# Mutations in an antibody Fv against a Hydrogenobaculum rhodanese-related sulfurtransferase

## The covered surface and the starting binder

The binder covers a mixed surface on its target: a greasy patch of isoleucine and methionine, tyrosines beside it, and a surround of loops and helices rich in aspartate and glutamate. The target is a rhodanese-related sulfurtransferase from an unclassified Hydrogenobaculum, possibly one domain of it. Every structure and binding outcome described here was computed by a model; none was measured.

Target sequence: MLKHTKTLLDVRMDKKEFDVDKVMDMFCCKEYIYIPFDEIVDNENLEYMLDKSKEYFVVCNSGNKSKYVVDMLNSLGFKAFNIEGGLKGLLEDDKLNVS

Starting binder, an antibody Fv (VH and VL): VH: QVQLPESGPRLVKPSETLSLTCSVSGESININGYSWTWIRQHPGKGLEWIGNIFSKGKAYYSPSLKTRLTISIDTSKNQFYLRLNSATAADTAVYYCARNTLPYIITRDGNNGIDVWGQGTTVTVSS VL: DIVMTQSPLSLPVTPGEPASISCRSSQSLLRKTGLTGLDWYLQKPGQSPQLLIYLVSNRASGVPDRFSGSGSGTYFTLKISRVEAEDVGVYYCMQRVQDLLTFGQGTKVEIK

Structure prediction before any mutation:
């Protein structure tokens, strides 16, 4: 059985650097794509830019904008999952786990 | 390395359909964040955008060609196509296929713009 | 329908000297996210076009730092700080703000 390709979808409006590889590894993502939130919410081409056979793990800084995107993508027939707590939550968990 | 060779007949008779194929190698045509683009250049003239297509089949066409133009894509063959009906001598040009990134999309490799071009194929429309 | 107008259309240059090409759009190329969809392309003699500068000022991979882009809104400039013989060819600006793309007419740069 073929695995569905997993894509990390970054929707932050302010694209500061972070460890993309680390986050991709956490969610077993093979692809990364950045599309700022304001380019998503009114984008008539969105359905043609993304692939419904893939799984999308959506991240923003706190998890709120990414949740909105997840709900919208799923209503269009995509397979999307919110990264709860966003990058802030992931960085705090990582700090707590570091010796 | 991504390559975009163009292929198809080099001589087309007036009123016939000009048909070209772009074969994408080195990556899947179904990668997120790209549109697949046709551009032409008349002898001694500048570049003219013809149209582009997303992997899921949405196409955009130059208004000057829209009534005669079809761009299509076959992701299973990793190819996209140009069909220009009712060819005239004014369609004589070098035709390029190319990979385009939407300006607001950033992929893992940081690619942007029309960053990969085919070598171009000359099509002559003549009796 | 965004019209792109380049100036000059022909630019004879002396190697070692700076060169400048301008591009004007009929509408603002600014997107709501602050991105400006203006690129520069070079077509060397006998070659396919190649990307030089994307989004006003970002050099594409492998492009020497003597090339720089600037501008905003409707007026943009490509500069070559010190022209080399390999820089001859036709330079095009191009907008990709909308779903329809348009090129400028081209500026032919050649050694005088």
């Amino acid at each position: 059985m073929l695995k569905h390709t997993k894509t990390l979808l970054d929707v932050r409006m302010d694209k500061k650097e972070f460890d993309v590889d680390k986050v991709m590894d956490m969610f077993c993502c093979k692809e990364y794509i950045y599309i700022p939130f304001d380019e998503i919410v009114d984008n008539e081409n969105l359905e043609y830019m993304l692939d419904k056979s893939k799984e999308y793990f959506v991240v923003c800084n706190s998890g709120n904008k990414s949740k909105y995107v997840v709900d919208m993508l799923n209503s269009l027939g995509f397979k999307a999952f919110n990264i709860e707590g966003g990058l802030k939550g992931l960085l705090e968990d990582d700090k707590l786990n570091v010796s | 390395q991504v390559q975009l060779p163009e292929s198809g007949p080099r001589l087309v008779k007036p009123s016939e359909t000009l048909s070209l194929t772009c074969s994408v190698s080195g990556e899947s045509i179904n990668i997120n964040g790209y549109s697949w683009t046709w551009i032409r250049q008349h002898p001694g003239k500048g570049l003219e955008w013809i149209g582009n297509i997303f992997s899921k089949g949405k196409a955009y066409y130059s208004p000057s060609l829209k009534t005669r133009l079809t761009i299509s894509i076959d992701t299973s063959k990793n190819q996209f196509y140009l069909r220009l009906n009712s060819a005239t001598a004014a369609d004589t040009a070098v035709y390029y296929c190319a990979r385009n990134t939407l300006p607001y999309i950033i992929t893992r490799d940081g690619n942007n713009g029309i960053d990969v071009w085919g070598q171009g194929t000359t099509v002559t429309v003549s009796s | 329908d965004i019209v792109m107008t380049q100036s000059p259309l022909s630019l004879p240059v002396t190697p070692g000297e700076p060169a400048s090409i301008s591009c004007r759009s009929s509408q603002s190329l600014l997107r709501k996210t602050g991105l400006t969809g203006l690129d520069w392309y070079l077509q060397k003699p006998g070659q396919s076009p190649q990307l030089l500068i994307y989004l006003v000022s970002n050099r594409a991979s492998g492009v020497p730092d003597r090339f720089s882009g600037s501008g905003s809104g409707t007026y943009f400039t490509l500069k070559i700080s010190r022209v080399e013989a390999e820089d001859v060819g036709v330079y095009y600006c191009m907008q990709r703000v909308q779903d329809l793309l348009t090129f400028g007419q081209g500026t032919k740069v050649e050694i005088k």

Residues are numbered sequentially along each chain. In the starting model, VH Tyr104 and VH Ile105 lay on target Ile35 and Met49, and VH Ile106 paired backbone to backbone with target Tyr34. VH Phe54 covered target Asn45 and Tyr48. Around them, VH Arg108 formed a salt bridge with target Asp21, VH Lys56 with target Asp51, VL Arg31 with target Glu39 and VL Lys32 with target Asp42.

## VH Lys58→Glu

VH Lys58, in CDR-H2, rested against target Tyr48. Carrying Lys58→Glu, the binder was probably weaker than the best design so far, then still the starting one, which was retained. The model could not place Glu58 reliably. The mutation put a negative charge near target Glu44, so repulsion is a plausible cause.

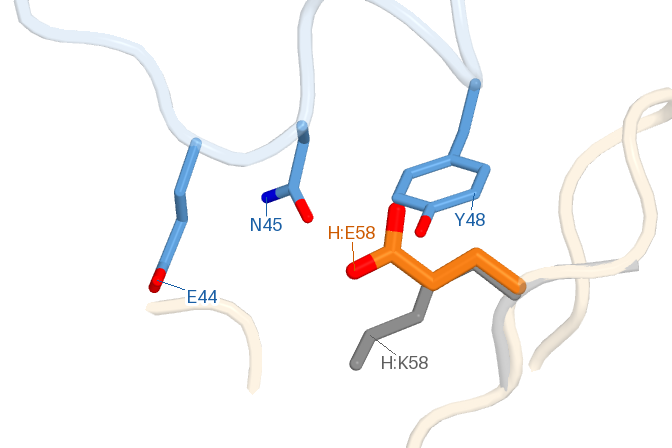
VH Lys58→Glu (old side chain gray, new one orange, target residues blue), laid onto the earlier pose beside target Glu44, Asn45 and Tyr48. Only one of the repeated predictions is pictured each time, with dashes for its possible hydrogen bonds; the discussion ignores those that don't recur across predictions.

## VL Thr33→Ser

VL Thr33, in CDR-L1, touched target Pro36 and Glu39 and hydrogen-bonded to Glu39. The complex formed by the target and the Thr33→Ser mutant was likely much tighter than with the best design so far, and serine was carried forward. Ser33 kept all these contacts. Elsewhere, VH Asn32 gained contacts with target Tyr48 and Met49 and a side-chain hydrogen bond to the backbone of Leu50, while its bonds to target Glu31 and Tyr56, and that of VH Asn30 to Asp51, disappeared. Serine's smaller size may have eased the fit, but the contacts do not settle the matter.

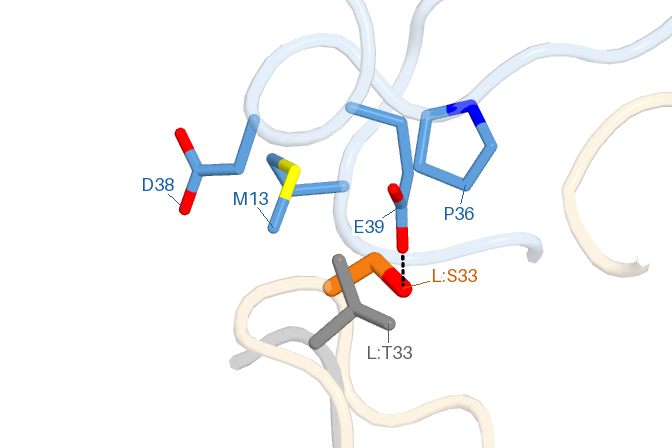
VL Thr33→Ser beside target Met13, Pro36, Asp38 and Glu39.

## VH Asn32→Arg + VL Arg31→Lys

VH Asn32, in CDR-H1, lay against target Tyr48, Met49 and Leu50 and bonded to the backbone of Leu50; VL Arg31, in CDR-L1, formed a salt bridge with target Glu39. What this pair did, basically, was reduce predicted binding by a wide margin, and neither mutation was kept. Neither new side chain had a dependable position. Arginine is much bulkier than asparagine and may have fitted poorly, though the pair hides each mutation's share.

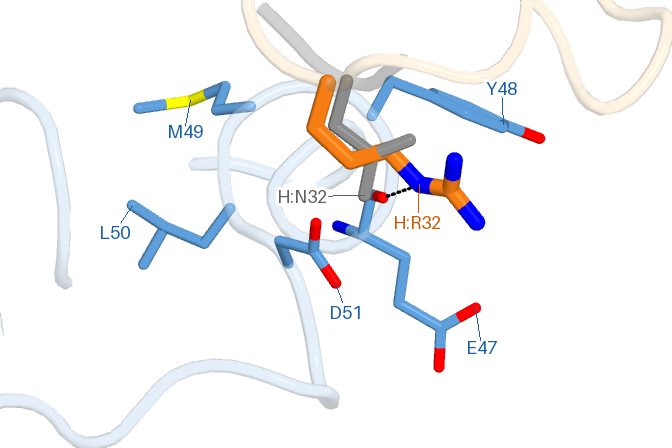
VH Asn32→Arg beside target Glu47, Tyr48, Met49, Leu50 and Asp51.

## VH Tyr60→Met + VH Tyr104→Lys

VH Tyr60, in CDR-H2, hydrogen-bonded to target Glu44 and Asn45. VH Tyr104, in CDR-H3, lay on target Glu39 and hydrogen-bonded to Asn43. Due to the two mutations together, the interaction was predicted to be badly undermined, and both tyrosines stayed. Met60 and Lys104 were left without trustworthy placements. Methionine lacks tyrosine's hydroxyl and lysine its aromatic ring, so either loss could have contributed.

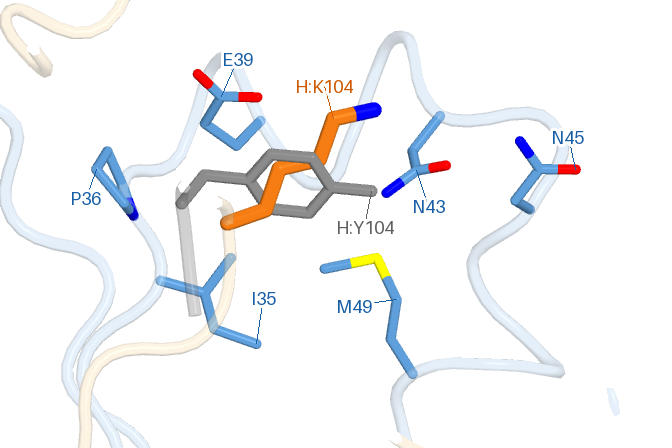
VH Tyr104→Lys beside target Ile35, Pro36, Glu39, Asn43, Asn45 and Met49.

## VH Tyr104→Phe + VH Arg108→Lys

Here VH Tyr104, with its contact to target Glu39 and hydrogen bond to Asn43, was changed along with VH Arg108, which lay on target Val20 and Tyr32 and formed a salt bridge with Asp21. The interaction made by the double mutant was predicted to lose much of its strength against the best design so far, which stood unchanged. Phe104 sat on target Ile35 and Met49 without the bond to Asn43; Lys108 kept its salt bridge and its contact with Tyr32 but not Val20. The missing tyrosine hydroxyl is one likely factor, not an isolated one.

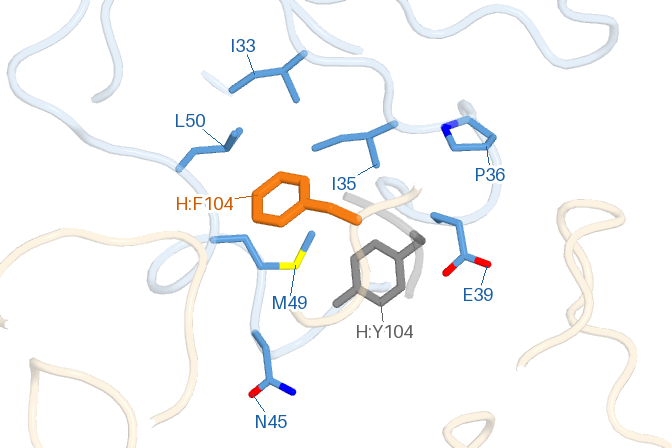
VH Tyr104→Phe beside target Ile33, Ile35, Pro36, Glu39, Asn45, Met49 and Leu50.

## VH Thr107→Pro

VH Thr107, in CDR-H3, only grazed target Tyr32 and Ile33. Carrying Thr107→Pro, the binder was probably far weaker than the best design so far, and threonine was retained. Pro107 still brushed Tyr32. So slight a change in contact does not explain so large a predicted loss.

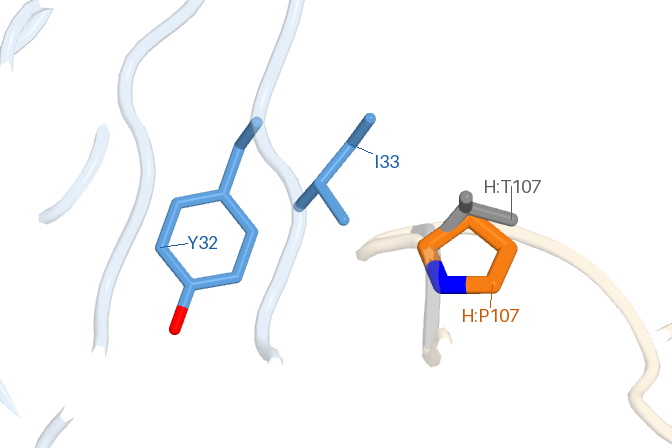
VH Thr107→Pro beside target Tyr32 and Ile33.

## VL Ser33→Asn

VL Ser33 touched target Pro36 and Glu39 and hydrogen-bonded to Glu39. The complex formed by the target and the Ser33→Asn mutant was likely much looser than with the best design so far, so serine remained. Asn33 had no reliable position. Asparagine is larger than serine, and the space here may be too small for it.

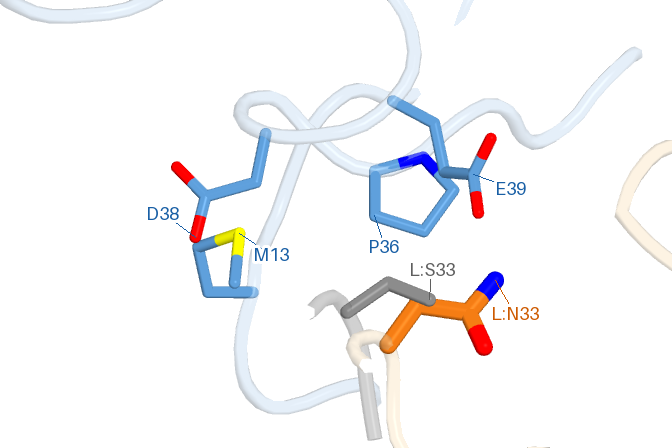
VL Ser33→Asn beside target Met13, Pro36, Asp38 and Glu39.

## VH Tyr34→His + VH Tyr104→Lys

VH Tyr34, in CDR-H1, made no lasting contact with the target, whereas VH Tyr104 touched target Glu39 and hydrogen-bonded to Asn43. What the pair did, basically, was cut predicted binding severely; neither mutation was adopted. Both new side chains were poorly defined. Losing the aromatic ring at 104 may have mattered, but His34 could also have contributed.

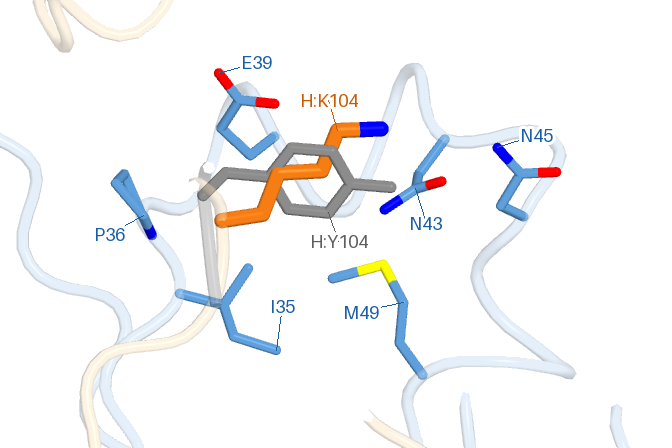
VH Tyr104→Lys, from the mutant also carrying Tyr34→His, beside target Ile35, Pro36, Glu39, Asn43, Asn45 and Met49.

## VH Ile106→Tyr + VL Ser33→Asp

VH Ile106, in CDR-H3, packed against target Tyr34 and paired with it backbone to backbone; VL Ser33 held its contacts with target Pro36 and Glu39. Due to these mutations, the interaction was predicted to be undermined, and the earlier residues were kept. The whole pose moved. Tyr106 reached target Val20, Met24 and Tyr32, hydrogen-bonded to Asp21 and shifted its backbone pairing to Tyr32. VH Tyr104 gained bonds to the backbones of target Tyr34 and Met49, but VH Lys58 lost a salt bridge with Glu44 and VH Tyr60 its bond to Asn45. Asp33 kept only Pro36, perhaps because its negative charge was repelled by Glu39.

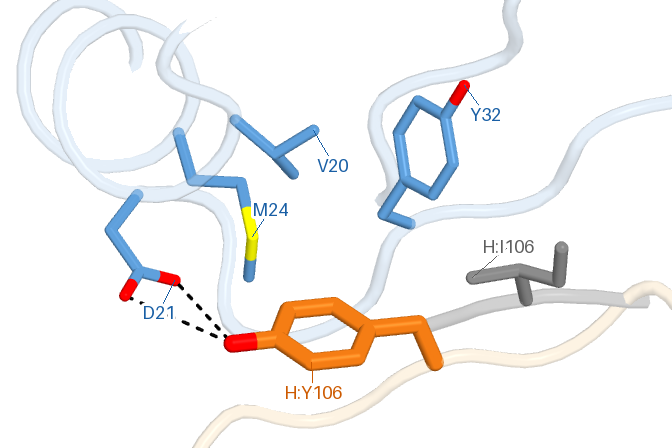
VH Ile106→Tyr, with the old binder laid onto the new pose, beside target Val20, Asp21, Met24 and Tyr32.

## VH Lys56→Arg + VH Ile105→Tyr

VH Lys56, in CDR-H2, lay on target Tyr48, and VH Ile105, in CDR-H3, on target Ile35 and Met49. The interaction made by the double mutant was predicted to gain strength over the best design so far, and both mutations were carried forward. Arg56 stayed on Tyr48, while Tyr105 covered Ile33 as well as Ile35 and Met49. VH Lys58 gained a side-chain bond to the backbone of target Glu44; VH Asn32 lost its contact with Tyr48 and its bond to Leu50. Tyrosine's larger, aromatic side chain may suit the greasy patch, though arginine may share the credit.

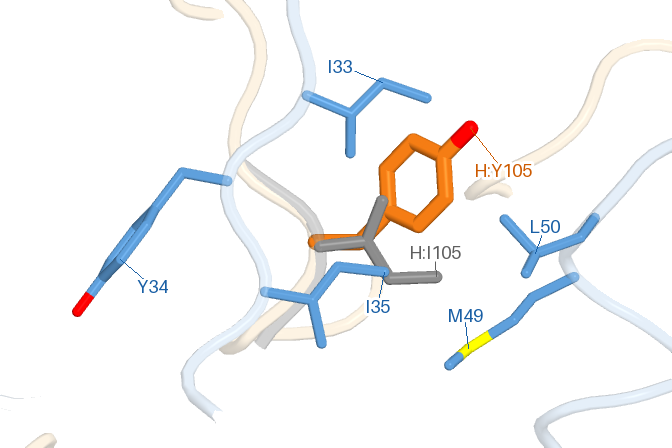
VH Ile105→Tyr beside target Ile33, Tyr34, Ile35, Met49 and Leu50.

## VH Tyr104→Leu + VH Arg108→Tyr

VH Tyr104 now touched target Glu39 and Met49 and hydrogen-bonded to Asn43; VH Arg108 still held its salt bridge with target Asp21. Carrying both mutations, the binder was probably much weaker than the best design so far, and neither went forward. The model was unsure of both new side chains. Leucine cannot hydrogen-bond through its side chain, and tyrosine lacks arginine's positive charge, so both changes may have cost something.

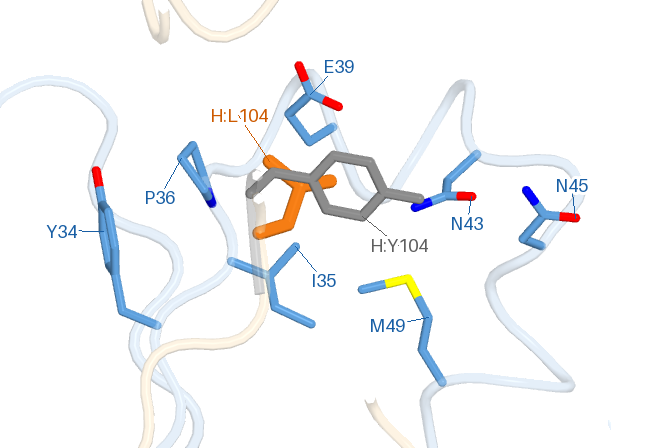
VH Tyr104→Leu beside target Tyr34, Ile35, Pro36, Glu39, Asn43, Asn45 and Met49.

## VH Tyr104→Asp + VL Ser33→Val

Both residues met target Glu39: VH Tyr104 by contact, alongside its bond to Asn43, and VL Ser33 by a hydrogen bond. The complex formed by the target and this double mutant was likely far looser than with the best design so far, which was left as it was. Neither Asp104 nor Val33 could be placed with confidence. Aspartate brings a negative charge towards Glu39, and valine has no hydroxyl; the pair does not separate the two effects.

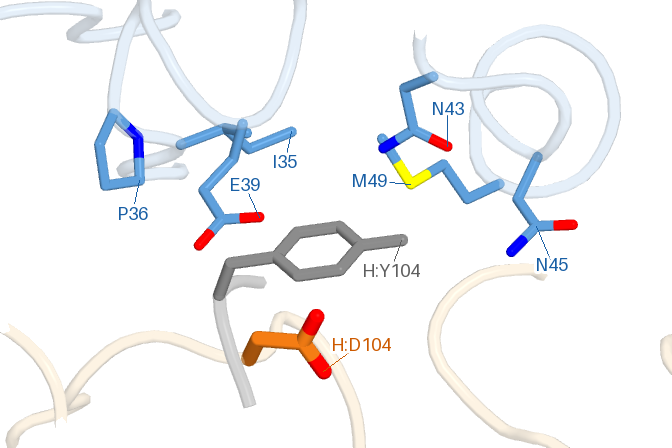
VH Tyr104→Asp, laid onto the earlier pose, beside target Ile35, Pro36, Glu39, Asn43, Asn45 and Met49.

## VH Thr107→Ile

VH Thr107 had only marginal contact with target Tyr32. What Thr107→Ile did, basically, was reduce predicted binding sharply, and threonine stayed. Ile107 touched Tyr32 just as lightly, while VH Asn32 gained contact with target Asp51 and VL Leu35 with Pro36. These contacts do not account for the loss. Isoleucine, like proline, lacks threonine's hydroxyl, which is at most a hint.

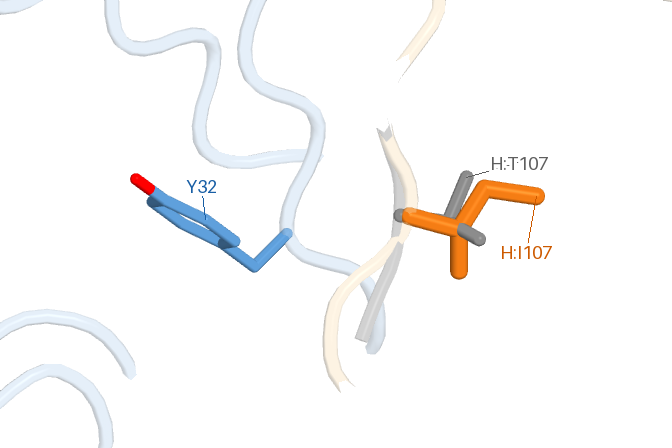
VH Thr107→Ile beside target Tyr32.

## VH Tyr104→Phe + VH Tyr105→Ser

VH Tyr104 touched target Glu39 and Met49 and bonded to Asn43; VH Tyr105 covered target Ile33, Ile35 and Met49. Due to the two mutations, the interaction was predicted to be heavily undermined, and both tyrosines were retained. Phe104 lay on Ile35, Pro36, Glu39 and Met49 but lost the bond to Asn43. Ser105 scarcely reached Ile33 and Tyr34, and VH Lys58 lost its bond to the backbone of Glu44. Serine is probably too small and polar to cover the greasy patch.

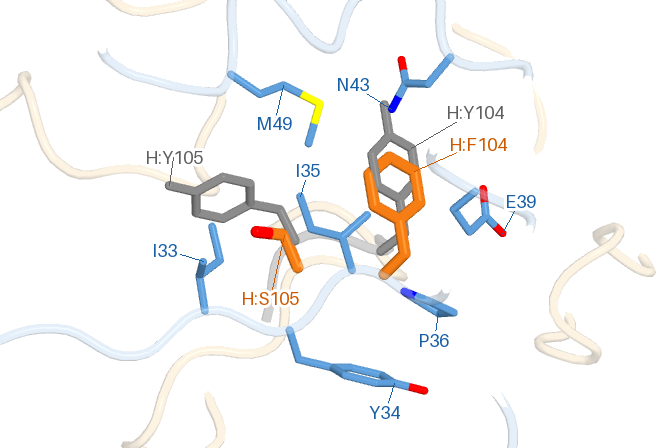
VH Tyr104→Phe and Tyr105→Ser beside target Ile33, Tyr34, Ile35, Pro36, Glu39, Asn43 and Met49.

## VH Phe54→Val

VH Phe54, in CDR-H2, packed on target Asn45 and Tyr48. The interaction made by the Phe54→Val mutant was predicted to lose much strength against the best design so far, and phenylalanine was kept. Val54 made only faint contact with Tyr48. VH Lys58 lost its bond to the backbone of target Glu44, and VL Lys32 its bond to that of Val41. Valine is smaller and not aromatic, so it probably covers Tyr48 poorly.

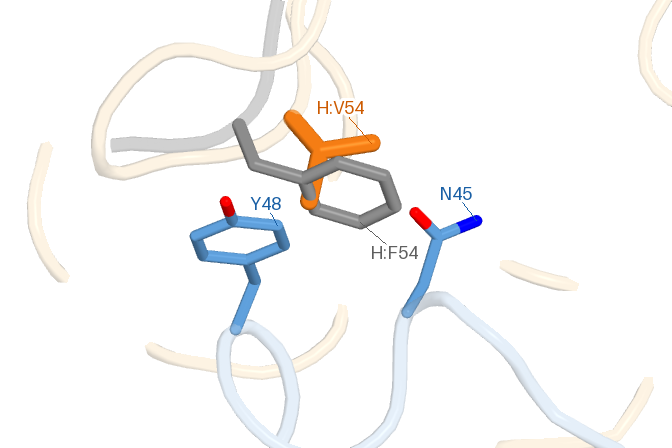
VH Phe54→Val beside target Asn45 and Tyr48.

## VH Tyr105→Asn + VL Arg31→Tyr

VH Tyr105 lay across target Ile33, Ile35 and Met49, and VL Arg31 held its salt bridge with target Glu39. Carrying this pair, the binder was probably far weaker than the best design so far, which again stood. Neither replacement settled into a clear position. Asparagine is small and polar for a greasy patch, and tyrosine lacks arginine's positive charge; either could have done the damage.

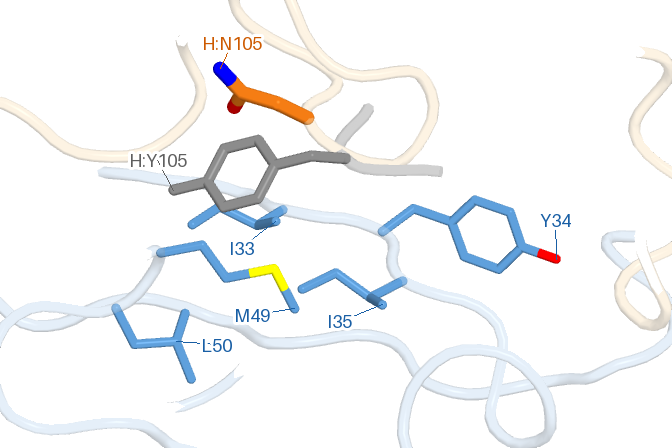
VH Tyr105→Asn, laid onto the earlier pose, beside target Ile33, Tyr34, Ile35, Met49 and Leu50.

## The overall best design

The overall best was the mutant that combined VL Thr33→Ser with VH Lys56→Arg and VH Ile105→Tyr. It was predicted to bind far more strongly than the starting binder.

Final binder (VH and VL): VH: QVQLPESGPRLVKPSETLSLTCSVSGESININGYSWTWIRQHPGKGLEWIGNIFSRGKAYYSPSLKTRLTISIDTSKNQFYLRLNSATAADTAVYYCARNTLPYYITRDGNNGIDVWGQGTTVTVSS VL: DIVMTQSPLSLPVTPGEPASISCRSSQSLLRKSGLTGLDWYLQKPGQSPQLLIYLVSNRASGVPDRFSGSGSGTYFTLKISRVEAEDVGVYYCMQRVQDLLTFGQGTKVEIK

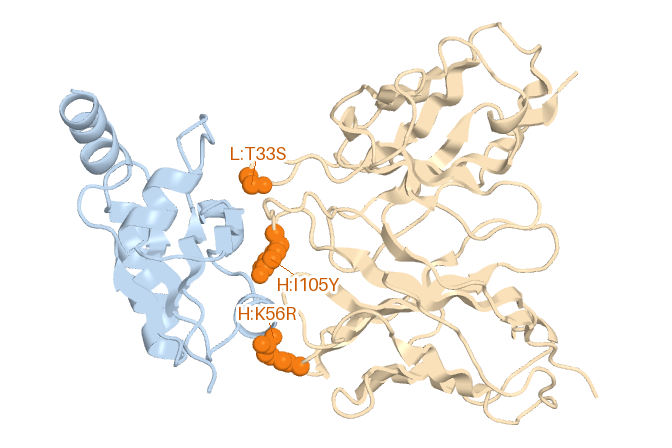
The whole final complex, target pale blue and binder pale orange, with the side chains that differ from the starting binder as orange spheres.

## What this target wants from a binder

The predictions favored a large aromatic side chain at VH 54, against target Tyr48; valine there, tested alone, was much worse. They also favored tyrosine at VH 105, over target Ile33, Ile35 and Met49. Small polar residues fared badly there, though only ever in pairs, and tyrosine itself arrived together with Arg56.

At VH 104, tyrosine combined contact with target Glu39 and Met49 with a hydrogen bond to Asn43. Lysine, phenylalanine, leucine and aspartate all appeared in losing pairs, so keeping tyrosine is the safer reading, not a proven rule.

At VL 33, serine was favored: threonine and asparagine were each worse when compared alone, which suggests a tight site. Aspartate and valine lost only in company.

The acidic surround appeared to favor positive charge. Glutamate in place of VH Lys58 was predicted to weaken binding by itself. VH Arg108 facing target Asp21 and VL Arg31 facing Glu39 are also best kept, although their replacements were never tested alone. VH Thr107 deserves caution too: both of its single mutations were predicted to be costly, for reasons the contacts do not show.